Side-chain swaps in a nanobody against a Burkholderia carboxypeptidase regulator

The target was a Burkholderia protein annotated as a carboxypeptidase regulator, possibly just one domain of it. Its binding site combined a glycine-rich loop with neighboring strands bearing alanines and positively charged side chains.

Target sequence: MRQQAISRYLAAAALTFGIAGAAFAQSGLPDVQRQGNVSFVSGGVGQDESSAFQRNERRWPLALRFTGAGGEFLADVRVSVRDARGREVLAADARGPYMLVRLAPGRYTIRAAYNGNEQTRTVAVPAKGGAKVAFSWRMQ

Starting nanobody, a 112-residue binder: EVQLVESGGGLVQAGGSLRLSCVASGIITDDTMIAWYRQPPGNERDWVATIVGGDTYYADSVKGRFTVSRDNAKNTLYLQMNSLEPEDTATYYCWDVLDDIWGQGTLVTVSS

Structure prediction before any mutation:
Amino acid sequence: MRQQAISRYLAAAALTFGIAGAAFAQSGLPDVQRQGNVSFVSGGVGQDESSAFQRNERRWPLALRFTGAGGEFLADVRVSVRDARGREVLAADARGPYMLVRLAPGRYTIRAAYNGNEQTRTVAVPAKGGAKVAFSWRMQ
Amino acid sequence: EVQLVESGGGLVQAGGSLRLSCVASGIITDDTMIAWYRQPPGNERDWVATIVGGDTYYADSVKGRFTVSRDNAKNTLYLQMNSLEPEDTATYYCWDVLDDIWGQGTLVTVSS
Repeated sequence: MRQQAISRYLAAAALTFGIAGAAFAQSGLPDVQRQGNVSFVSGGVGQDESSAFQRNERRWPLALRFTGAGGEFLADVRVSVRDARGREVLAADARGPYMLVRLAPGRYTIRAAYNGNEQTRTVAVPAKGGAKVAFSWRMQ
Repeated sequence: EVQLVESGGGLVQAGGSLRLSCVASGIITDDTMIAWYRQPPGNERDWVATIVGGDTYYADSVKGRFTVSRDNAKNTLYLQMNSLEPEDTATYYCWDVLDDIWGQGTLVTVSS
């Protein structure tokens, strides 16, 4: 029986340390990683980190979301991004329901696999950025 | 900010059909992920169906009877409910999963 989809995101209880002014105003995102000419970051398991991803999606050329069909947040999605020439420009595992990708404008094919079930989306990333793509899988 | 408004609920006899609508105030694209949930009286909300991209997903209890669809020109999502049973009685909600926006709900009552 589905239990948490009504509560929007699956909220992991995030114990914030409540340190006012402790952390400088970072983006709130995990450290950005690189593969060749592509930068990416993935996460969003806790409420604070999920909010940071939501605030930053519009600032990145490509934002990916990984959920169960009922809106459940997923992690460990294997992601492959191929450019219009068929070259793989990113291969990474998502560490949470969000992955932000910085890459050149263009058309991309994105494959995402969760528990061996692969889905494919084609997306056009505009020069202004801000493309969003969602992948969903049926949960038991 | 997108707002969602459900409509089409009402009283229907068992075996009957209803079509629910979910109208969005913003633009709906193929990347918009909309889930239908329902809350039976006195119970928690249960997932019913989802549409995202070219894919549709259904809970086992409604598969074969319910169909979700999208009309992007009208910014509207539909839930076609056929072969209704009394157990389908609930308030039905649409949810924009990616933007975390819920509609207000529409009541469906299926009488025996």

Every structure and binding effect here was predicted by computer, and none was measured. Numbering runs sequentially along each chain, not by an antibody scheme. Each mutant was built on and compared with the working design, meaning the best so far.

The first mutant was Tyr57Ser/Tyr58His, in CDR2. Binder Tyr57 had rested on target Ala69 and hydrogen-bonded to the Ser136 backbone, while Tyr58's backbone bonded to Arg138. The predicted effect was much weaker binding. No reliable pose emerged. Serine probably could not span the gap the ring had filled, though either swap could have been responsible.

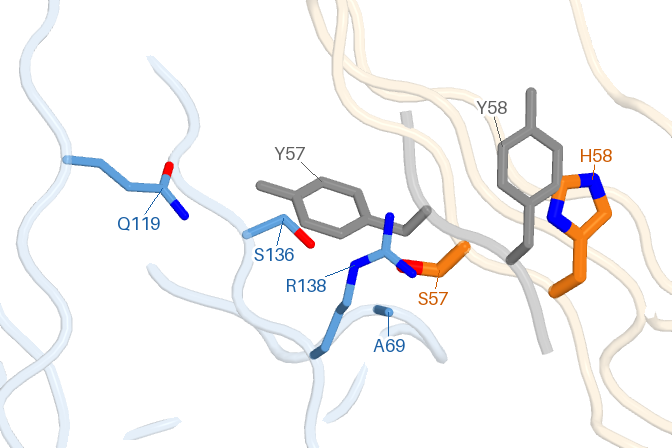
Tyr57Ser/Tyr58His near target Ala69, Ser136 and Arg138, with old side chains gray, new ones orange and target residues blue. These views use one predicted model apiece and draw its polar contacts as dashes; the text counts only contacts that most of the models share.

Asp100Tyr replaced a CDR3 residue that had no lasting contact with the target. For this binder, the swap was predicted to hinder binding severely. The complex could not be modelled with confidence, and no lost contact explained why.

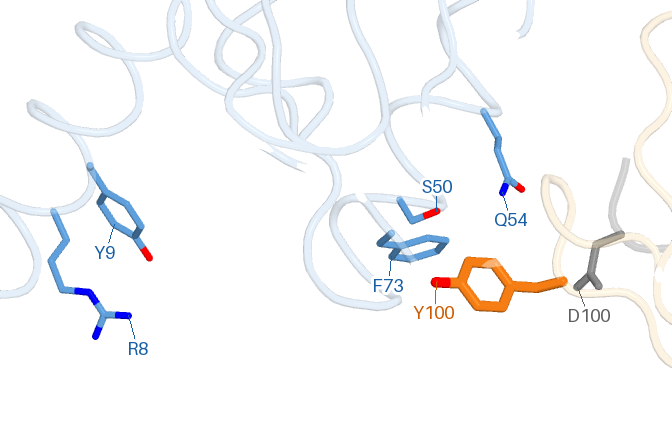
Asp100Tyr near target Arg8, Tyr9 and Gln54.

Ala59Trp/Asp100Trp enlarged both that aspartate and a CDR2 alanine that grazed target Arg138. This mutant was computed to be a far worse binder than the working design. Its placement was uncertain, and either large ring might have caused crowding.

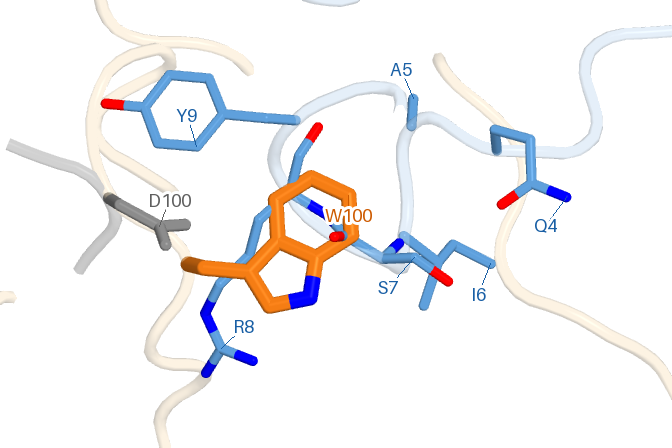
Asp100Trp, laid onto the earlier pose, near target Ile6, Arg8 and Tyr9.

Tyr58Trp/Asp100Met changed the tyrosine whose backbone bonded to target Arg138, along with the unengaged aspartate. The predicted outcome was a heavy loss, with no dependable pose. Tryptophan retains the backbone atoms needed for that bond, so the contacts offered no clear cause.

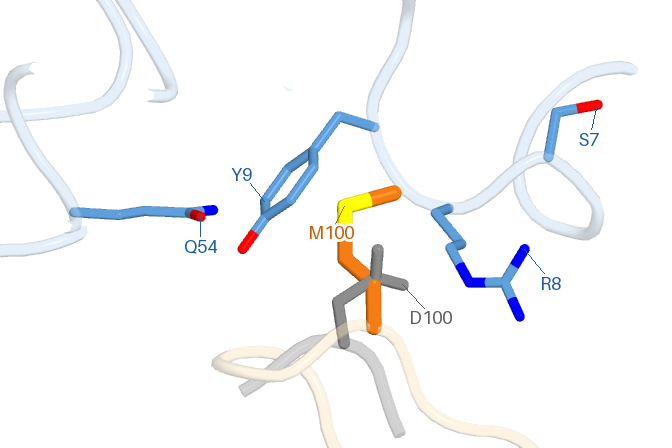
Asp100Met, laid onto the earlier pose, near target Arg8, Tyr9 and Gln54.

Tyr58Phe/Val97Phe removed that tyrosine's hydroxyl and enlarged a CDR3 valine that brushed target Arg65 and Gly71. This form was expected to grip the target far less tightly. It found no convincing pose. The added bulk at 97 was the larger change, but this pair alone could not assign blame.

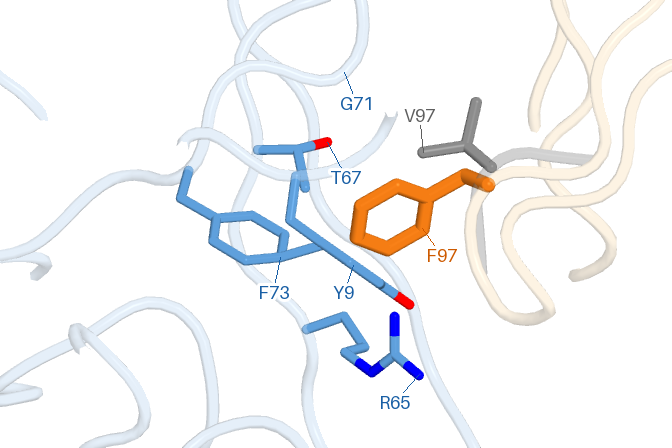
Val97Phe, laid onto the earlier pose, near target Arg65, Thr67 and Gly71.

Thr50Met altered a CDR2 residue that lay against target Ala69 and hydrogen-bonded to its backbone. Once it was introduced, the modelled interaction weakened sharply and the pose became unreliable. Methionine is longer and has no hydroxyl, so it probably suited this close approach to exposed backbone poorly.

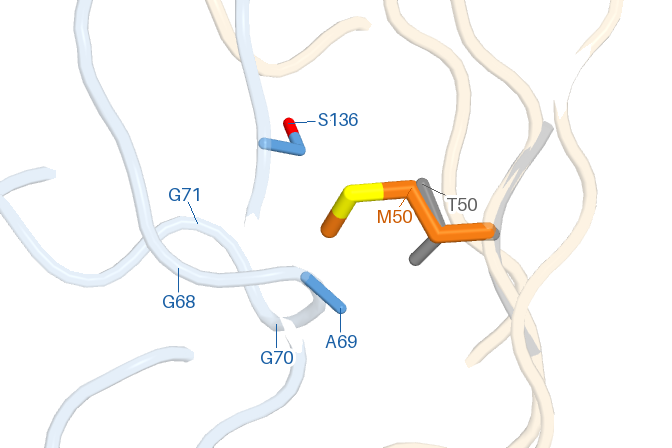
Thr50Met, laid onto the earlier pose, near target Gly68, Ala69 and Gly70.

Val97Phe then appeared alone, again replacing the light touch on target Arg65 and Gly71. The computed effect was far weaker binding, with no trustworthy pose. This swap was thus enough to account for the earlier pair's loss, perhaps because a ring did not fit beside the target loop.

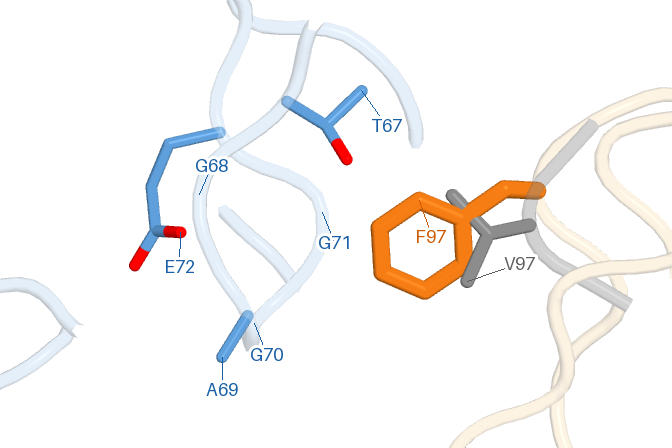
Val97Phe, laid onto the earlier pose, beside the target stretch from Thr67 to Glu72.

Trp95Val shrank a CDR3 residue that leaned on target Gly71. The swap was predicted to hinder binding greatly, and the binder had no settled placement. Glycine lets a flat ring lie close to the backbone, a contact that valine probably could not reproduce.

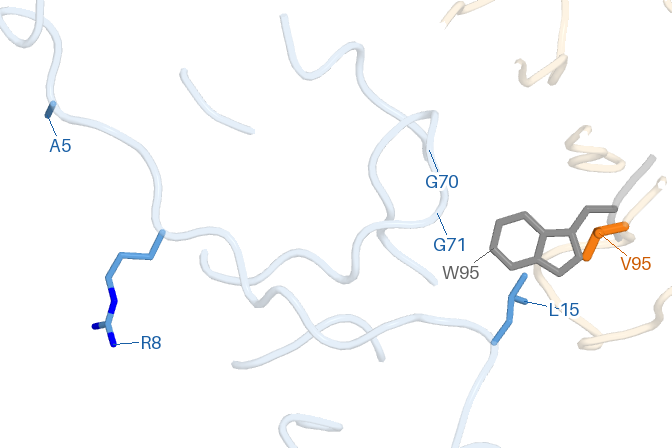
Trp95Val near target Gly70 and Gly71.

Tyr57Ile replaced the ring that touched target Ala69 and bonded to the Ser136 backbone. The mutant was computed to be a much worse binder than the working design, again lacking a credible pose. Hydrophobicity alone evidently did not suffice. Both isoleucine and the earlier serine lacked tyrosine's ring and reach.

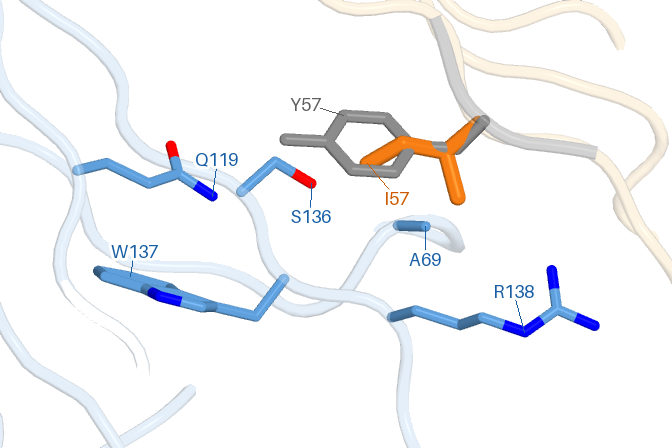
Tyr57Ile near target Ala69, Ser136 and Arg138.

Asp100Leu put a branched hydrocarbon in place of the aspartate that had no regular target partner. The predicted outcome was a large loss. No firm pose formed, and the contacts again left the result unexplained.

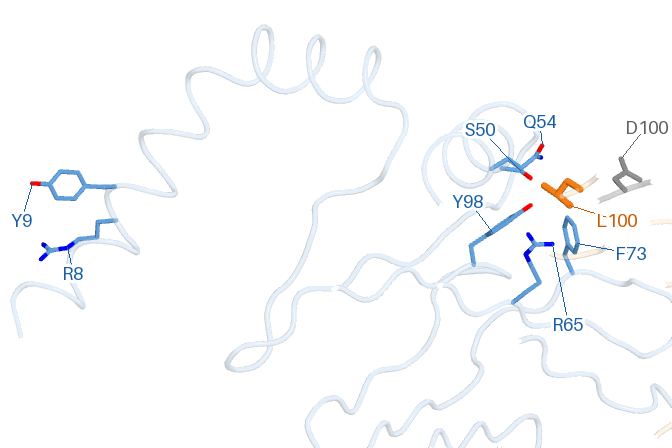
Asp100Leu near target Arg8, Gln54 and Arg65.

Asp31Phe/Leu98Phe introduced two rings. Asp31, in CDR1, had only skimmed target Lys132 and Ala134. Leu98, in CDR3, had rested on Arg65 and Ala134, with a backbone hydrogen bond to Arg65. This form was predicted to grip the target much more tightly and became the working design.

Binder Phe31 settled against target Arg121, Val123 and Val133. Phe98 kept the backbone bond and touched Glu57, Ala63, Arg65, Lys132 and Val133. Binder Met33 also gained contact with Ala134 and Ser136, and Val52 with Ala134. The rings probably covered small hydrophobic residues and the hydrocarbon stems of charged ones, although neither swap was tested alone.

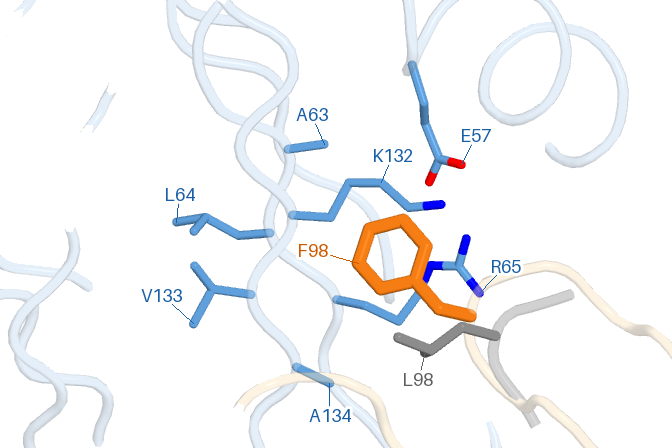
Leu98Phe among target Glu57, Ala63, Arg65, Lys132 and Val133.

Val97Ile lengthened a residue whose backbone now hydrogen-bonded to target Arg65. Once it was introduced, the modelled interaction weakened, so valine stayed. Ile97 touched Gly71 instead of making that bond, and binder Met33 lost contact with Ala69. As with phenylalanine, extra bulk here seemed to disturb the fit.

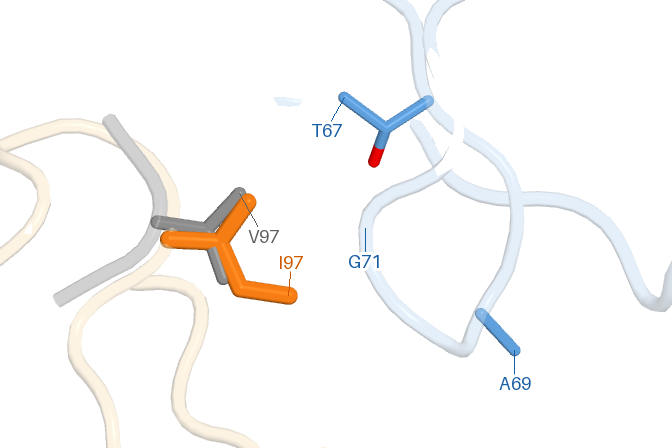
Val97Ile near target Thr67, Ala69 and Gly71.

Met33Leu/Phe98Leu changed a CDR1 methionine lying on target Ala69, Ala134 and Ser136, and removed the ring nestled among Arg65, Lys132 and their neighbors. The predicted effect was much weaker binding. The binder shifted, with Leu33 meeting Thr67, and Leu98 touching Arg65, Thr67 and Phe73 while its backbone bonded to Gln54. Binder Phe31 left Arg121 and Val123, and Tyr57 lost a hydrogen bond to Gln119. New contacts, including Trp95 on target Arg8, apparently did not compensate. Either swap might have driven the shift.

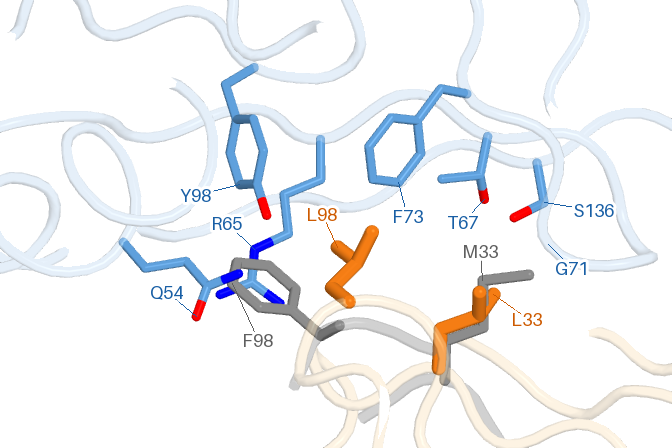
Met33Leu/Phe98Leu, with the old binder laid onto the new pose, near target Gln54, Arg65, Thr67 and Phe73.

Asp100Pro replaced an aspartate that by now grazed target Gln54. The swap was predicted to help binding greatly and was carried forward. Pro100 itself only brushed Arg2, Gln3, Gln4 and Gln54. Elsewhere, binder Phe31 gained a backbone-to-backbone hydrogen bond with Ala134, Val97 settled on Arg65 and Phe98 reached Ala134, while Met33 lost its contacts.

Proline restricts backbone motion, so it may have held CDR3 in a favorable shape, which tyrosine, tryptophan, methionine and leucine would not enforce. Those were tried before the two phenylalanines arrived, however, so the background may also have mattered.

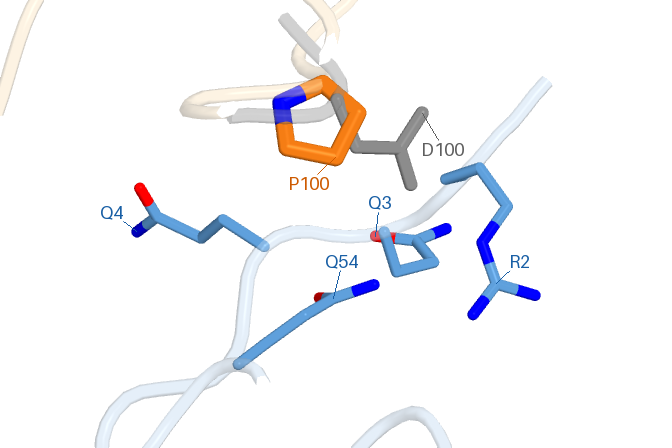
Asp100Pro near target Arg2, Gln3, Gln4 and Gln54.

Gly53Gln/Phe98Ile altered a CDR2 glycine just touching target Arg121, and the ring contacting Glu57, Arg65, Lys132, Val133 and Ala134. This mutant was computed to be a far worse binder than the working design, and no pose was convincing. Isoleucine may have covered too little surface, or glutamine may have strained the loop.

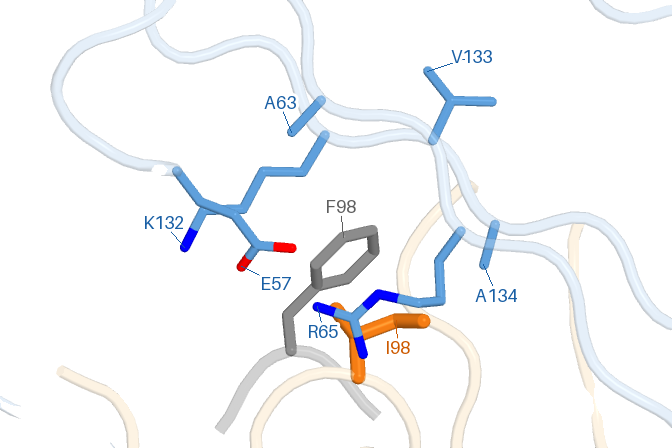
Phe98Ile, laid onto the earlier pose, near target Glu57, Arg65, Lys132 and Val133.

The best design overall carried Asp31Phe/Leu98Phe/Asp100Pro. It had a confidently modelled interface and was predicted to bind far better than the starting nanobody.

Final sequence: EVQLVESGGGLVQAGGSLRLSCVASGIITDFTMIAWYRQPPGNERDWVATIVGGDTYYADSVKGRFTVSRDNAKNTLYLQMNSLEPEDTATYYCWDVFDPIWGQGTLVTVSS

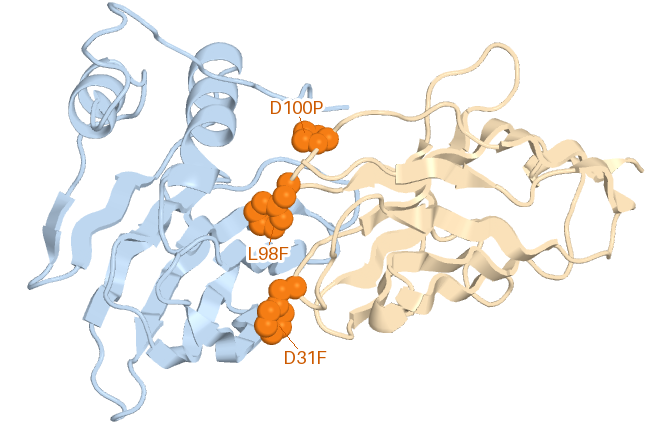
The final complex, with the target pale blue, the binder pale orange and the side chains changed from the start as orange spheres.

Against this target, the predictions favored aromatic rings, introduced together, at binder positions 31 and 98. One covered target Arg121, Val123 and Val133, and the other lay between Arg65 and the Lys132 to Ala134 strand. They also favored compact valine at 97, bonded through its backbone to Arg65, and proline at 100 alongside those rings.

Around target Ala69 and Gly70, the preferred binder kept Thr50 and Tyr57, with framework Tyr37 and Trp47 hydrogen-bonding to the loop's backbone. Target Arg138 was held by the Tyr58 backbone and a salt bridge from Asp60, though positions 37, 47 and 60 were never varied. Trp95 also appeared worth keeping, although its final partner was Met1 rather than Gly71. The predictions argued against extra bulk at 50 or 97, smaller side chains at 57 or 95, and large hydrophobic ones at 100, at least in the starting background.